The target is the high frequency lysogenization protein HflD homolog.

Target sequence: MSDKFQDRTMAFAGICQAAYLVQKVARDGSCDEAALRESLSSILVTNPSQPLEVFNNTHLAIRDGYRALVEQLGADGSQKNAELTRYVVSLIALERKLAKRKDILNMLGERISQIGRQQQHFDLLDEQILANMASIYSDLISPIGPRIQVAGTPLFLQQPLVQHKVRALLLAGIRACVLWRQLGGSRTQIIFARKKMVELAKRY

Starting nanobody, numbered sequentially along the chain: EVQLVESGGGLVQAGESLRLSCAASGSIISRYVAGWYRQPPGKQREGVAAINPSDQTGYAESVKGRFAISKANAKNTVYLQMNSLRPEDTAVYYCKVGRGLDEYWGQGTQVTVSS

Here is the predicted structure of the unmutated complex.
Amino acid sequence: MSDKFQDRTMAFAGICQAAYLVQKVARDGSCDEAALRESLSSILVTNPSQPLEVFNNTHLAIRDGYRALVEQLGADGSQKNAELTRYVVSLIALERKLAKRKDILNMLGERISQIGRQQQHFDLLDEQILANMASIYSDLISPIGPRIQVAGTPLFLQQPLVQHKVRALLLAGIRACVLWRQLGGSRTQIIFARKKMVELAKRY
Amino acid sequence: EVQLVESGGGLVQAGESLRLSCAASGSIISRYVAGWYRQPPGKQREGVAAINPSDQTGYAESVKGRFAISKANAKNTVYLQMNSLRPEDTAVYYCKVGRGLDEYWGQGTQVTVSS
């Protein structure tokens, strides 16, 4: 199994983790804080020396993503989470449009840079930082294509902090899609390598 | 099978308070989102309050500041403290725990607020 295949599978797990955390926050109003921190911190890793650096140089950072990957690609229909599938597919489709927009990618880089500087003085999960990540998604990413409809509990989803976490996580999902595409990820690769991806993901 | 039983409803005057309780027959209150929903006469059921396993809460705008949701995990019970009641709070109140395939509802308890 090639190092590139392992890295592609890891990047796809990163997409699945972001989608899974969106689902948890939208439904429950919160999610695992450690997983949230790992997915959101990946946004700030813009020039990694190796792919795993995006996820803090450890597969443990996206453990929930590997579990979600197995659910998505495992035995068809038995444990299928259609809502999670919809988020993953939508994120991939939206990132493909983003990849064609160099103007937006340049603005994205500048805005992310500003958040990196703010993090030196504020915790990553501070409300101001979450709001800024959310605004990047709303201002630059969401307008490119069809909006990703997030289902959940209206009593939580109407809260600004929950909305900010959801949008920040969607941005983290886009970040993982960028990594996945850069590593040669594609729908065709998933179709033919599904079984191998699942076997690799179960190791984590 | 898990059952939810609401209690504490009744007839009160505007400005008064009521406390609703929802007792679960299984240990589910600590693991799932619990909430209160209400159905006013002739209207659709609407969300009132929710509390998650981390004790974070959410409220409908119409009840913020007046209603408080809480829970006692050891008693498998979720509560709704309703203060400063208004005639428009008149409804059947339902307890809900969980979501999707693991969703449980109580039978409902009537709250009537007279002017």

Every structure and outcome here is a computer prediction, and none has been measured at the bench.

The first candidate carries A50V in CDR2, where the binder's Ala50 rests against the target's Leu155 and Phe156. Our calculations indicate that this replacement strongly favors complex formation. Val50 keeps both contacts and also reaches target Thr153, so its two extra methyl groups probably fill space that alanine leaves open on this largely hydrophobic patch. This design becomes the parent, the one on which further replacements are made.

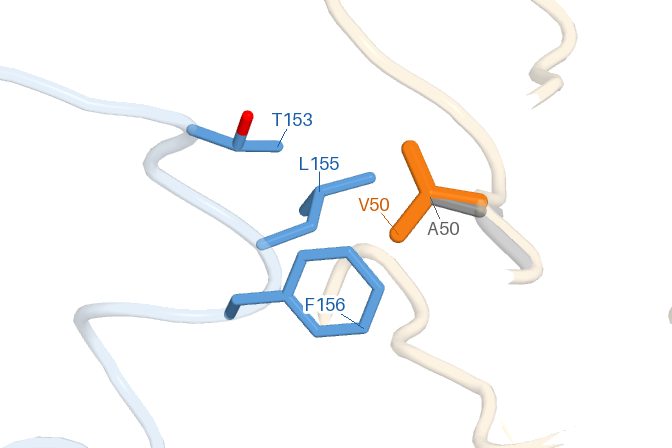
A50V beside target Thr153, Leu155 and Phe156, with the old side chain in gray, the new one in orange and target residues in blue. Dashes in these pictures mark polar contacts in a single prediction; some don't hold up in repeat predictions, and the text doesn't count them.

Next come V50Y, N52Y and G58N together in CDR2. In the parent, Val50 covers that patch, Asn52 hydrogen-bonds to the backbone of target Asp28 and leans on target Phe156, and Gly58 grazes target Leu155, Phe156 and Gln159. This variant is predicted to bind far worse, and the parent stays. It has no reliable placement on the target. Two tyrosine rings may overcrowd a close-fitting surface, though none of the three replacements can be blamed individually.

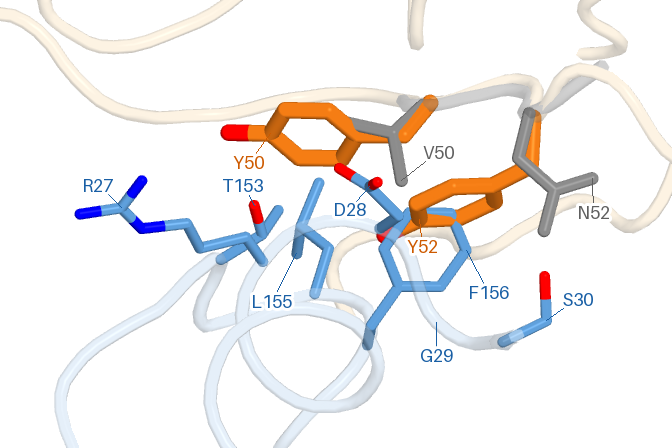
N52Y and V50Y laid onto the parent's pose, near target Asp28, Leu155 and Phe156.

S54K changes the binder's Ser54, a CDR2 residue with no consistent target contact. It likely leaves complex formation about the same, and it is not kept. Lys54 does form a hydrogen bond to the backbone of target Cys31, but tethering a long, flexible side chain that is comfortable in water may cost as much as the bond returns.

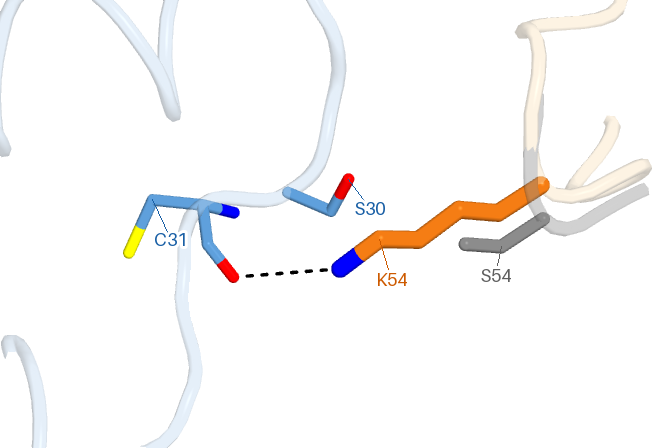
S54K with target Ser30 and Cys31.

The next candidate combines Q56L in CDR2 with G98S and L101N in CDR3. The binder's Gln56 only brushes target Gly29, Ser30 and Phe156, while its Gly98 and Leu101 have no regular partners. Our model estimates that the set boosts binding, and all three pass into the parent.

Leu56 now sits against target Gly29 and Phe156, and the binder's Asn101 hydrogen-bonds to target Arg27 and the backbone of target Lys80. Its Ser98 still has no partner. Hydrogen bonds also appear between binder Asn52 and target Ser30, and between the binder's Gly100 backbone and target Arg27. Better hydrophobic packing and a better anchored CDR3 could both contribute.

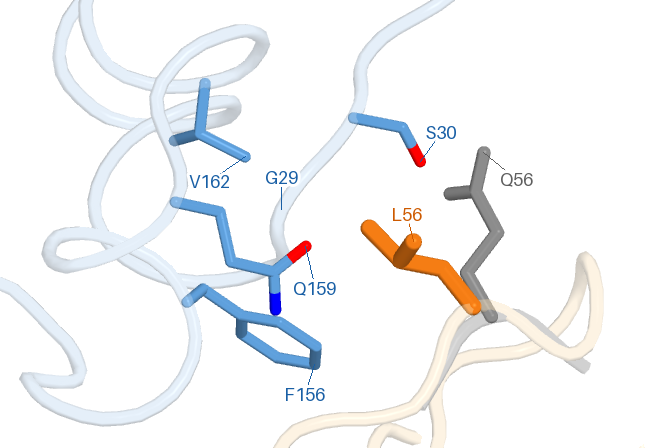
Q56L among target Gly29, Ser30, Phe156, Gln159 and Val162.

S54K returns on this new parent, in which Ser54 lightly touches target Ser30. The calculations indicate that it is roughly neutral toward complex formation, so serine stays. Lys54 again bonds to the backbone of target Cys31. Seeing this in two backgrounds is a useful reminder that an added hydrogen bond need not improve a design.

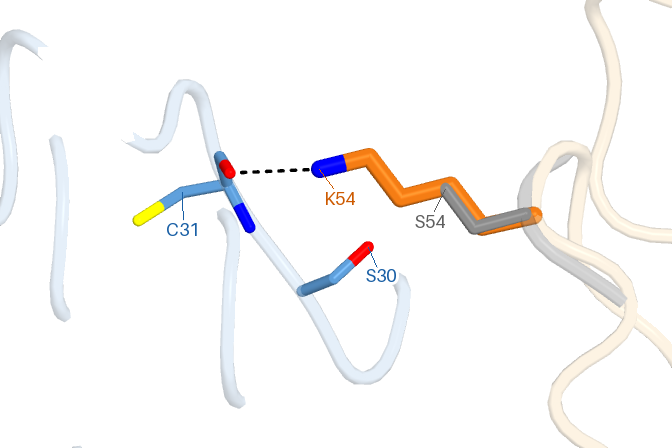
S54K on the updated parent, beside target Ser30 and Cys31.

Another candidate makes I51F, S54G and Y59H in CDR2. The binder's Ile51 and Ser54 have only glancing contact with target Phe156 and Ser30, respectively, and its Tyr59 uses its backbone to hydrogen-bond to target Gln158. Predicted binding is much worse, and the set is dropped. No dependable pose emerges. Isoleucine at this position usually points into the nanobody's own core, so phenylalanine might distort the loop, but the other replacements could matter too.

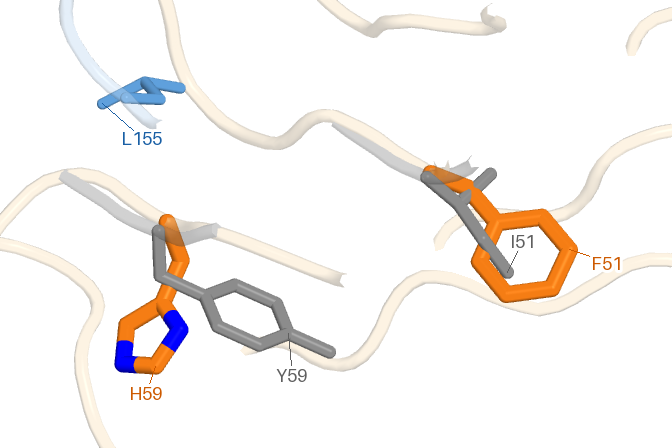
Y59H and I51F superimposed on the parent's pose, with target Leu155.

N52K stands alone, replacing the binder asparagine that hydrogen-bonds to the target's Asp28 backbone and Ser30 while lying against its Phe156. It likely disfavors complex formation by a wide margin, and Asn52 is retained. The variant cannot be placed with confidence. Asparagine's short amide can both donate and accept hydrogen bonds, and a longer, charged lysine probably cannot reproduce that arrangement in the same space.

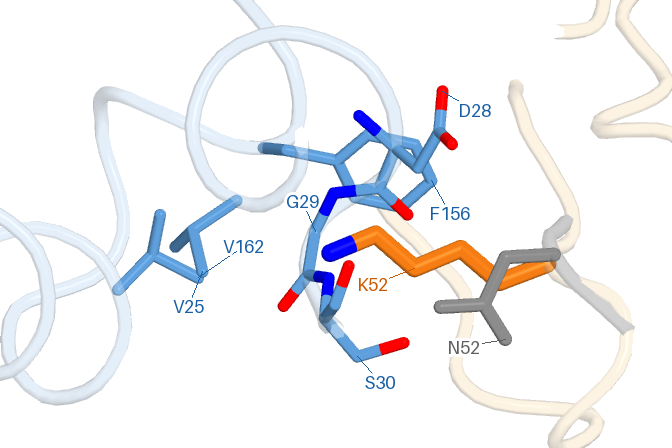
N52K laid onto the parent's pose, near target Asp28, Gly29, Ser30 and Phe156.

I29L, D55G and G100L put one replacement in each CDR. The binder's Ile29 and Asp55 make no lasting target contact, while its Gly100 backbone bonds to target Arg27. We estimate essentially no change in binding, and the parent is unchanged. Leu100 settles against target Gln23 and Arg27, but the backbone bond goes, as does the bond from binder Asn101 to that arginine. New packing may simply offset the lost polar contacts.

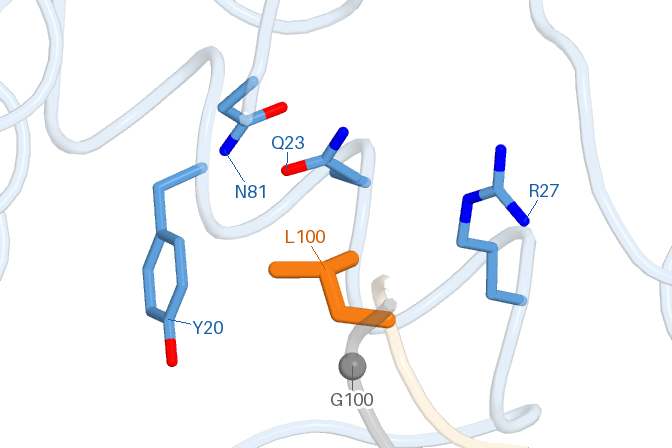
G100L with target Tyr20, Gln23, Arg27 and Asn81.

Now take L56Q, G58A and N101Q. In the parent, Leu56 lies against target Gly29 and Phe156, Gly58 skims the surface around target Leu155, and Asn101 bonds to target Arg27 and the Lys80 backbone. Our calculations indicate that the combination strongly disfavors complex formation, so it is discarded.

On the binder, Gln56 falls back to marginal contact, Gln101 keeps only the bond to target Lys80, and Ala58 presses on target Leu155 and Phe156. The bonds from binder Asn52 to target Ser30 and from binder Tyr59 to target Gln158 disappear. Part of the earlier gain is probably undone, and the added methyl at position 58 may also nudge CDR2 out of place.

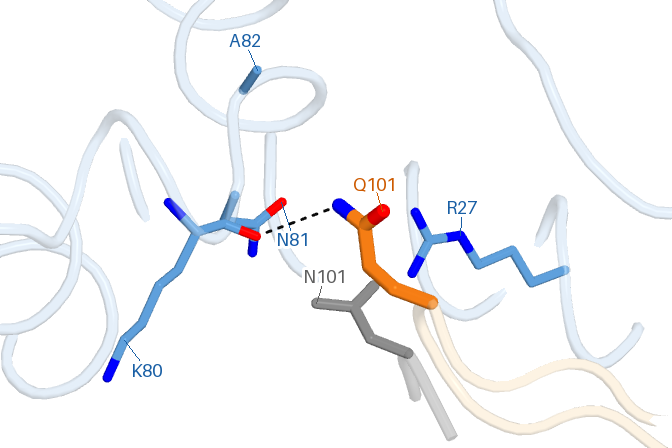
N101Q near target Arg27, Lys80, Asn81 and Ala82.

V50K, I51D and Y59H all fall in CDR2. The parent's Val50 contacts target Thr153, Leu155 and Phe156, its Ile51 just reaches that phenylalanine, and its Tyr59 backbone bonds to target Gln158. This variant is expected to bind far worse and is set aside. With no trustworthy pose, the explanation rests on general chemistry: lysine would bring a charge onto a hydrophobic patch, and aspartate would put another at a normally buried position. Y59H has appeared only in combinations, so its own effect is unknown.

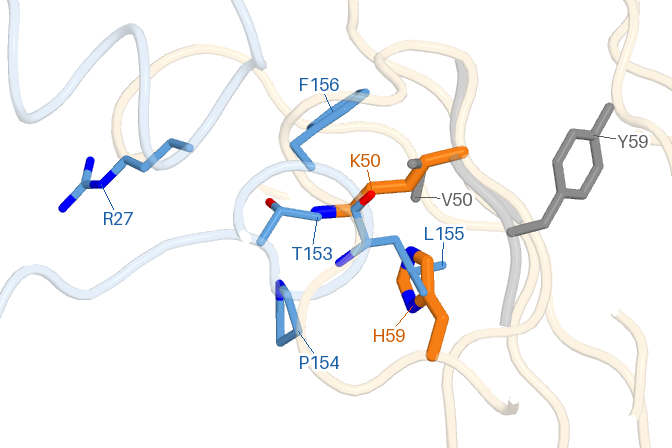
V50K and Y59H overlaid on the parent's pose, near target Arg27, Thr153, Leu155 and Phe156.

V33W alters CDR1, where the binder's Val33 nestles against target Asp28 and Phe156. The replacement likely disfavors complex formation heavily, and valine stays. The prediction finds no convincing way to seat this variant, plausibly because an indole ring is too large for the space between those target residues.

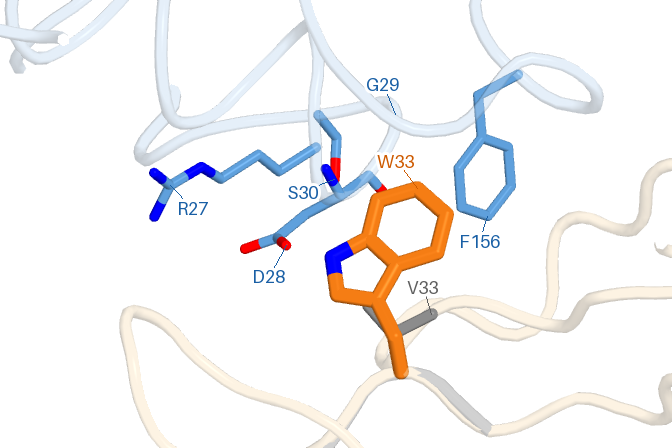
V33W laid onto the parent's pose, with target Arg27 through Ser30 and Phe156.

V50T replaces the binder valine that touches target Thr153, Leu155 and Phe156. Our model estimates that it diminishes binding, so Val50 remains. Thr50 still meets target Leu155 and Phe156 but loses Thr153. Threonine has nearly valine's shape, with a hydroxyl in place of one methyl, which suggests that this site rewards nonpolar character as well as size.

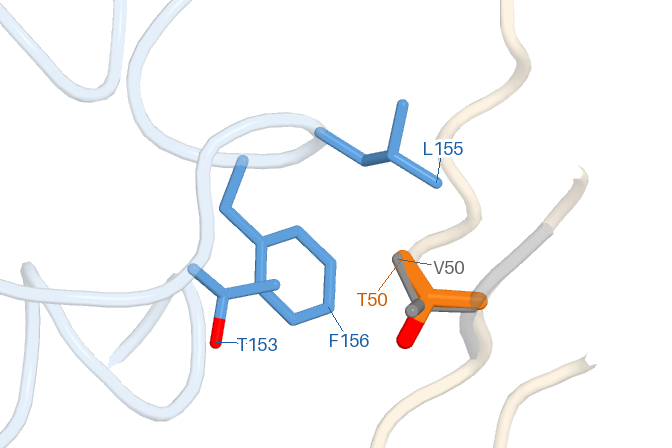
V50T against target Thr153, Leu155 and Phe156.

The next candidate has V33T, G58T and Y59V. In the parent, Val33 contacts target Asp28 and Phe156, Gly58 faintly touches target Leu155, Phe156 and Gln159, and Tyr59 makes its backbone bond to target Gln158. The calculations point to much less favorable complex formation, and none of these is kept.

The binder's Thr33 trades its packing for a hydrogen bond to target Asp28, its Thr58 presses on the residues glycine only skimmed, and its Val59 scarcely reaches target Leu155. The backbone bond at position 59 is lost, along with the one from binder Thr57 to target Gln159. As in the G58A candidate, a side chain at position 58 coincides with lost backbone bonding, so it may be wedging the strand away.

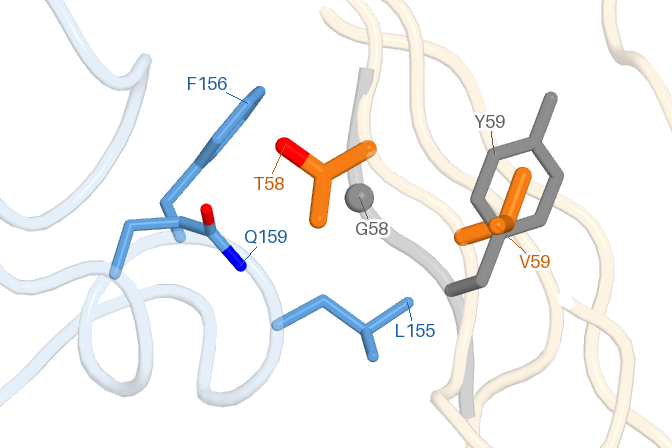
G58T and Y59V beside target Leu155, Phe156 and Gln159.

Y32K, S54K and G100L are then tried together. The binder's Tyr32, in CDR1, has no stable target contact, its Ser54 grazes target Ser30, and its Gly100 backbone bonds to target Arg27. This variant is predicted to bind better and becomes the parent.

Lys32 remains without a partner, and Lys54 bonds to the backbone of target Cys31. Binder Leu100 now lies against target Gln23 and Lys24 and makes a backbone hydrogen bond to target Asp28. Binder Asn101 loses target Lys80 but keeps its bond to target Arg27 and adds packing there, while binder Arg99 ends up near the like charge of target Lys24. A reseated CDR3 may explain the gain. Still, S54K was neutral alone, G100L was part of a neutral set, and the contacts reveal no role for Y32K, so the credit belongs to the combination.

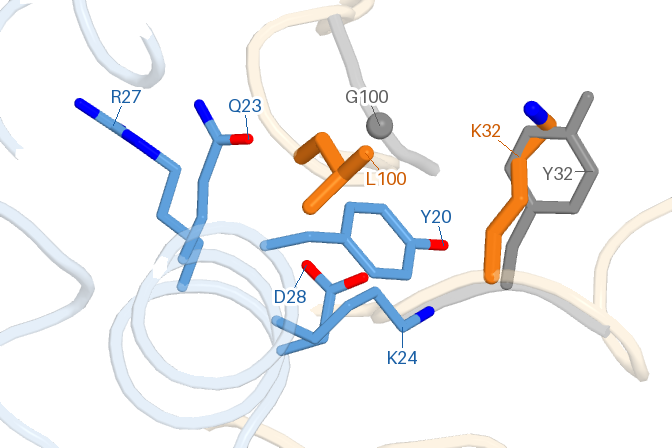
G100L and Y32K with target Tyr20, Gln23, Lys24, Arg27 and Asp28.

N52L replaces the binder's Asn52, which still bonds to the target's Asp28 backbone and Ser30 and rests on its Phe156. This likely makes complex formation far less favorable, and the parent stands. No credible pose is found. Leucine is close to asparagine in size but its side chain cannot hydrogen-bond, so together with N52K this suggests that the amide itself matters.

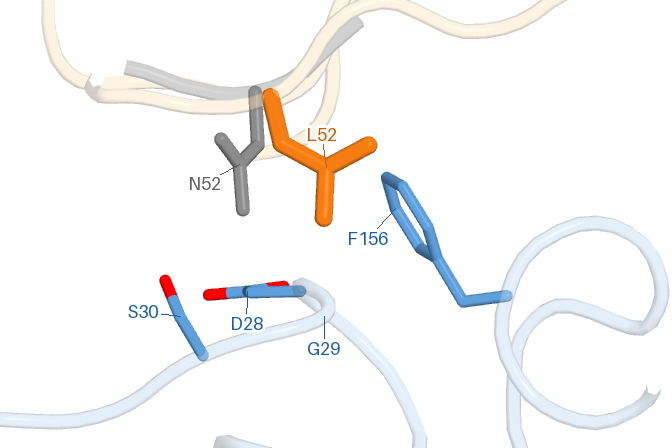
N52L laid onto the parent's pose, with target Asp28, Gly29, Ser30 and Phe156.

The best design overall carries Y32K, A50V, S54K, Q56L, G98S, G100L and L101N. Its interface is modelled with confidence, and it is predicted to bind far better than the starting nanobody.

Final sequence: EVQLVESGGGLVQAGESLRLSCAASGSIISRKVAGWYRQPPGKQREGVAVINPKDLTGYAESVKGRFAISKANAKNTVYLQMNSLRPEDTAVYYCKVSRLNDEYWGQGTQVTVSS

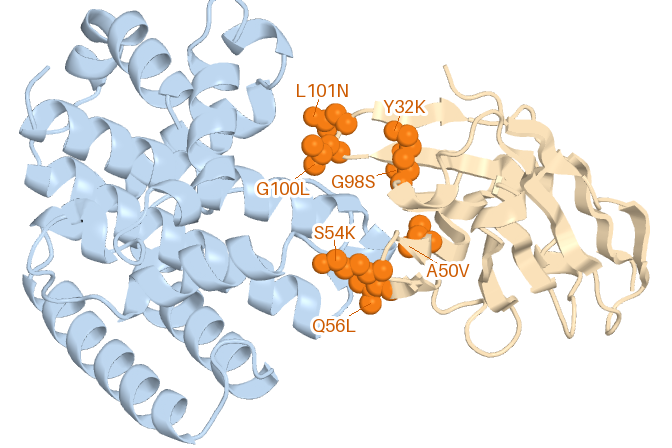
The whole final complex, with the target in pale blue, the binder in pale orange and side chains that differ from the start as orange spheres.

For this target, the predictions favor a snug, mostly aliphatic cluster around its Phe156, built from the binder's Val33, Val50 and Leu56. The evidence is cleanest at position 50, where valine beats both the smaller alanine and the more polar threonine. Within that cluster they favor asparagine at binder position 52, bonding to the target's Asp28 backbone and Ser30. The backbones of binder Thr57 and Tyr59 should stay within reach of target Gln159 and Gln158, which probably calls for glycine between them. In CDR3, a hydrophobic Leu100 and a short polar Asn101 suit the target helix running from Gln23 to Asp28, although that support comes only from combined replacements.

The predictions argue against a bulky ring at binder position 33, a polar side chain at 50 and loss of the amide at 52. Less certainly, they also argue against bulk or charge at 50 and 51, and against anything larger than glycine at 58.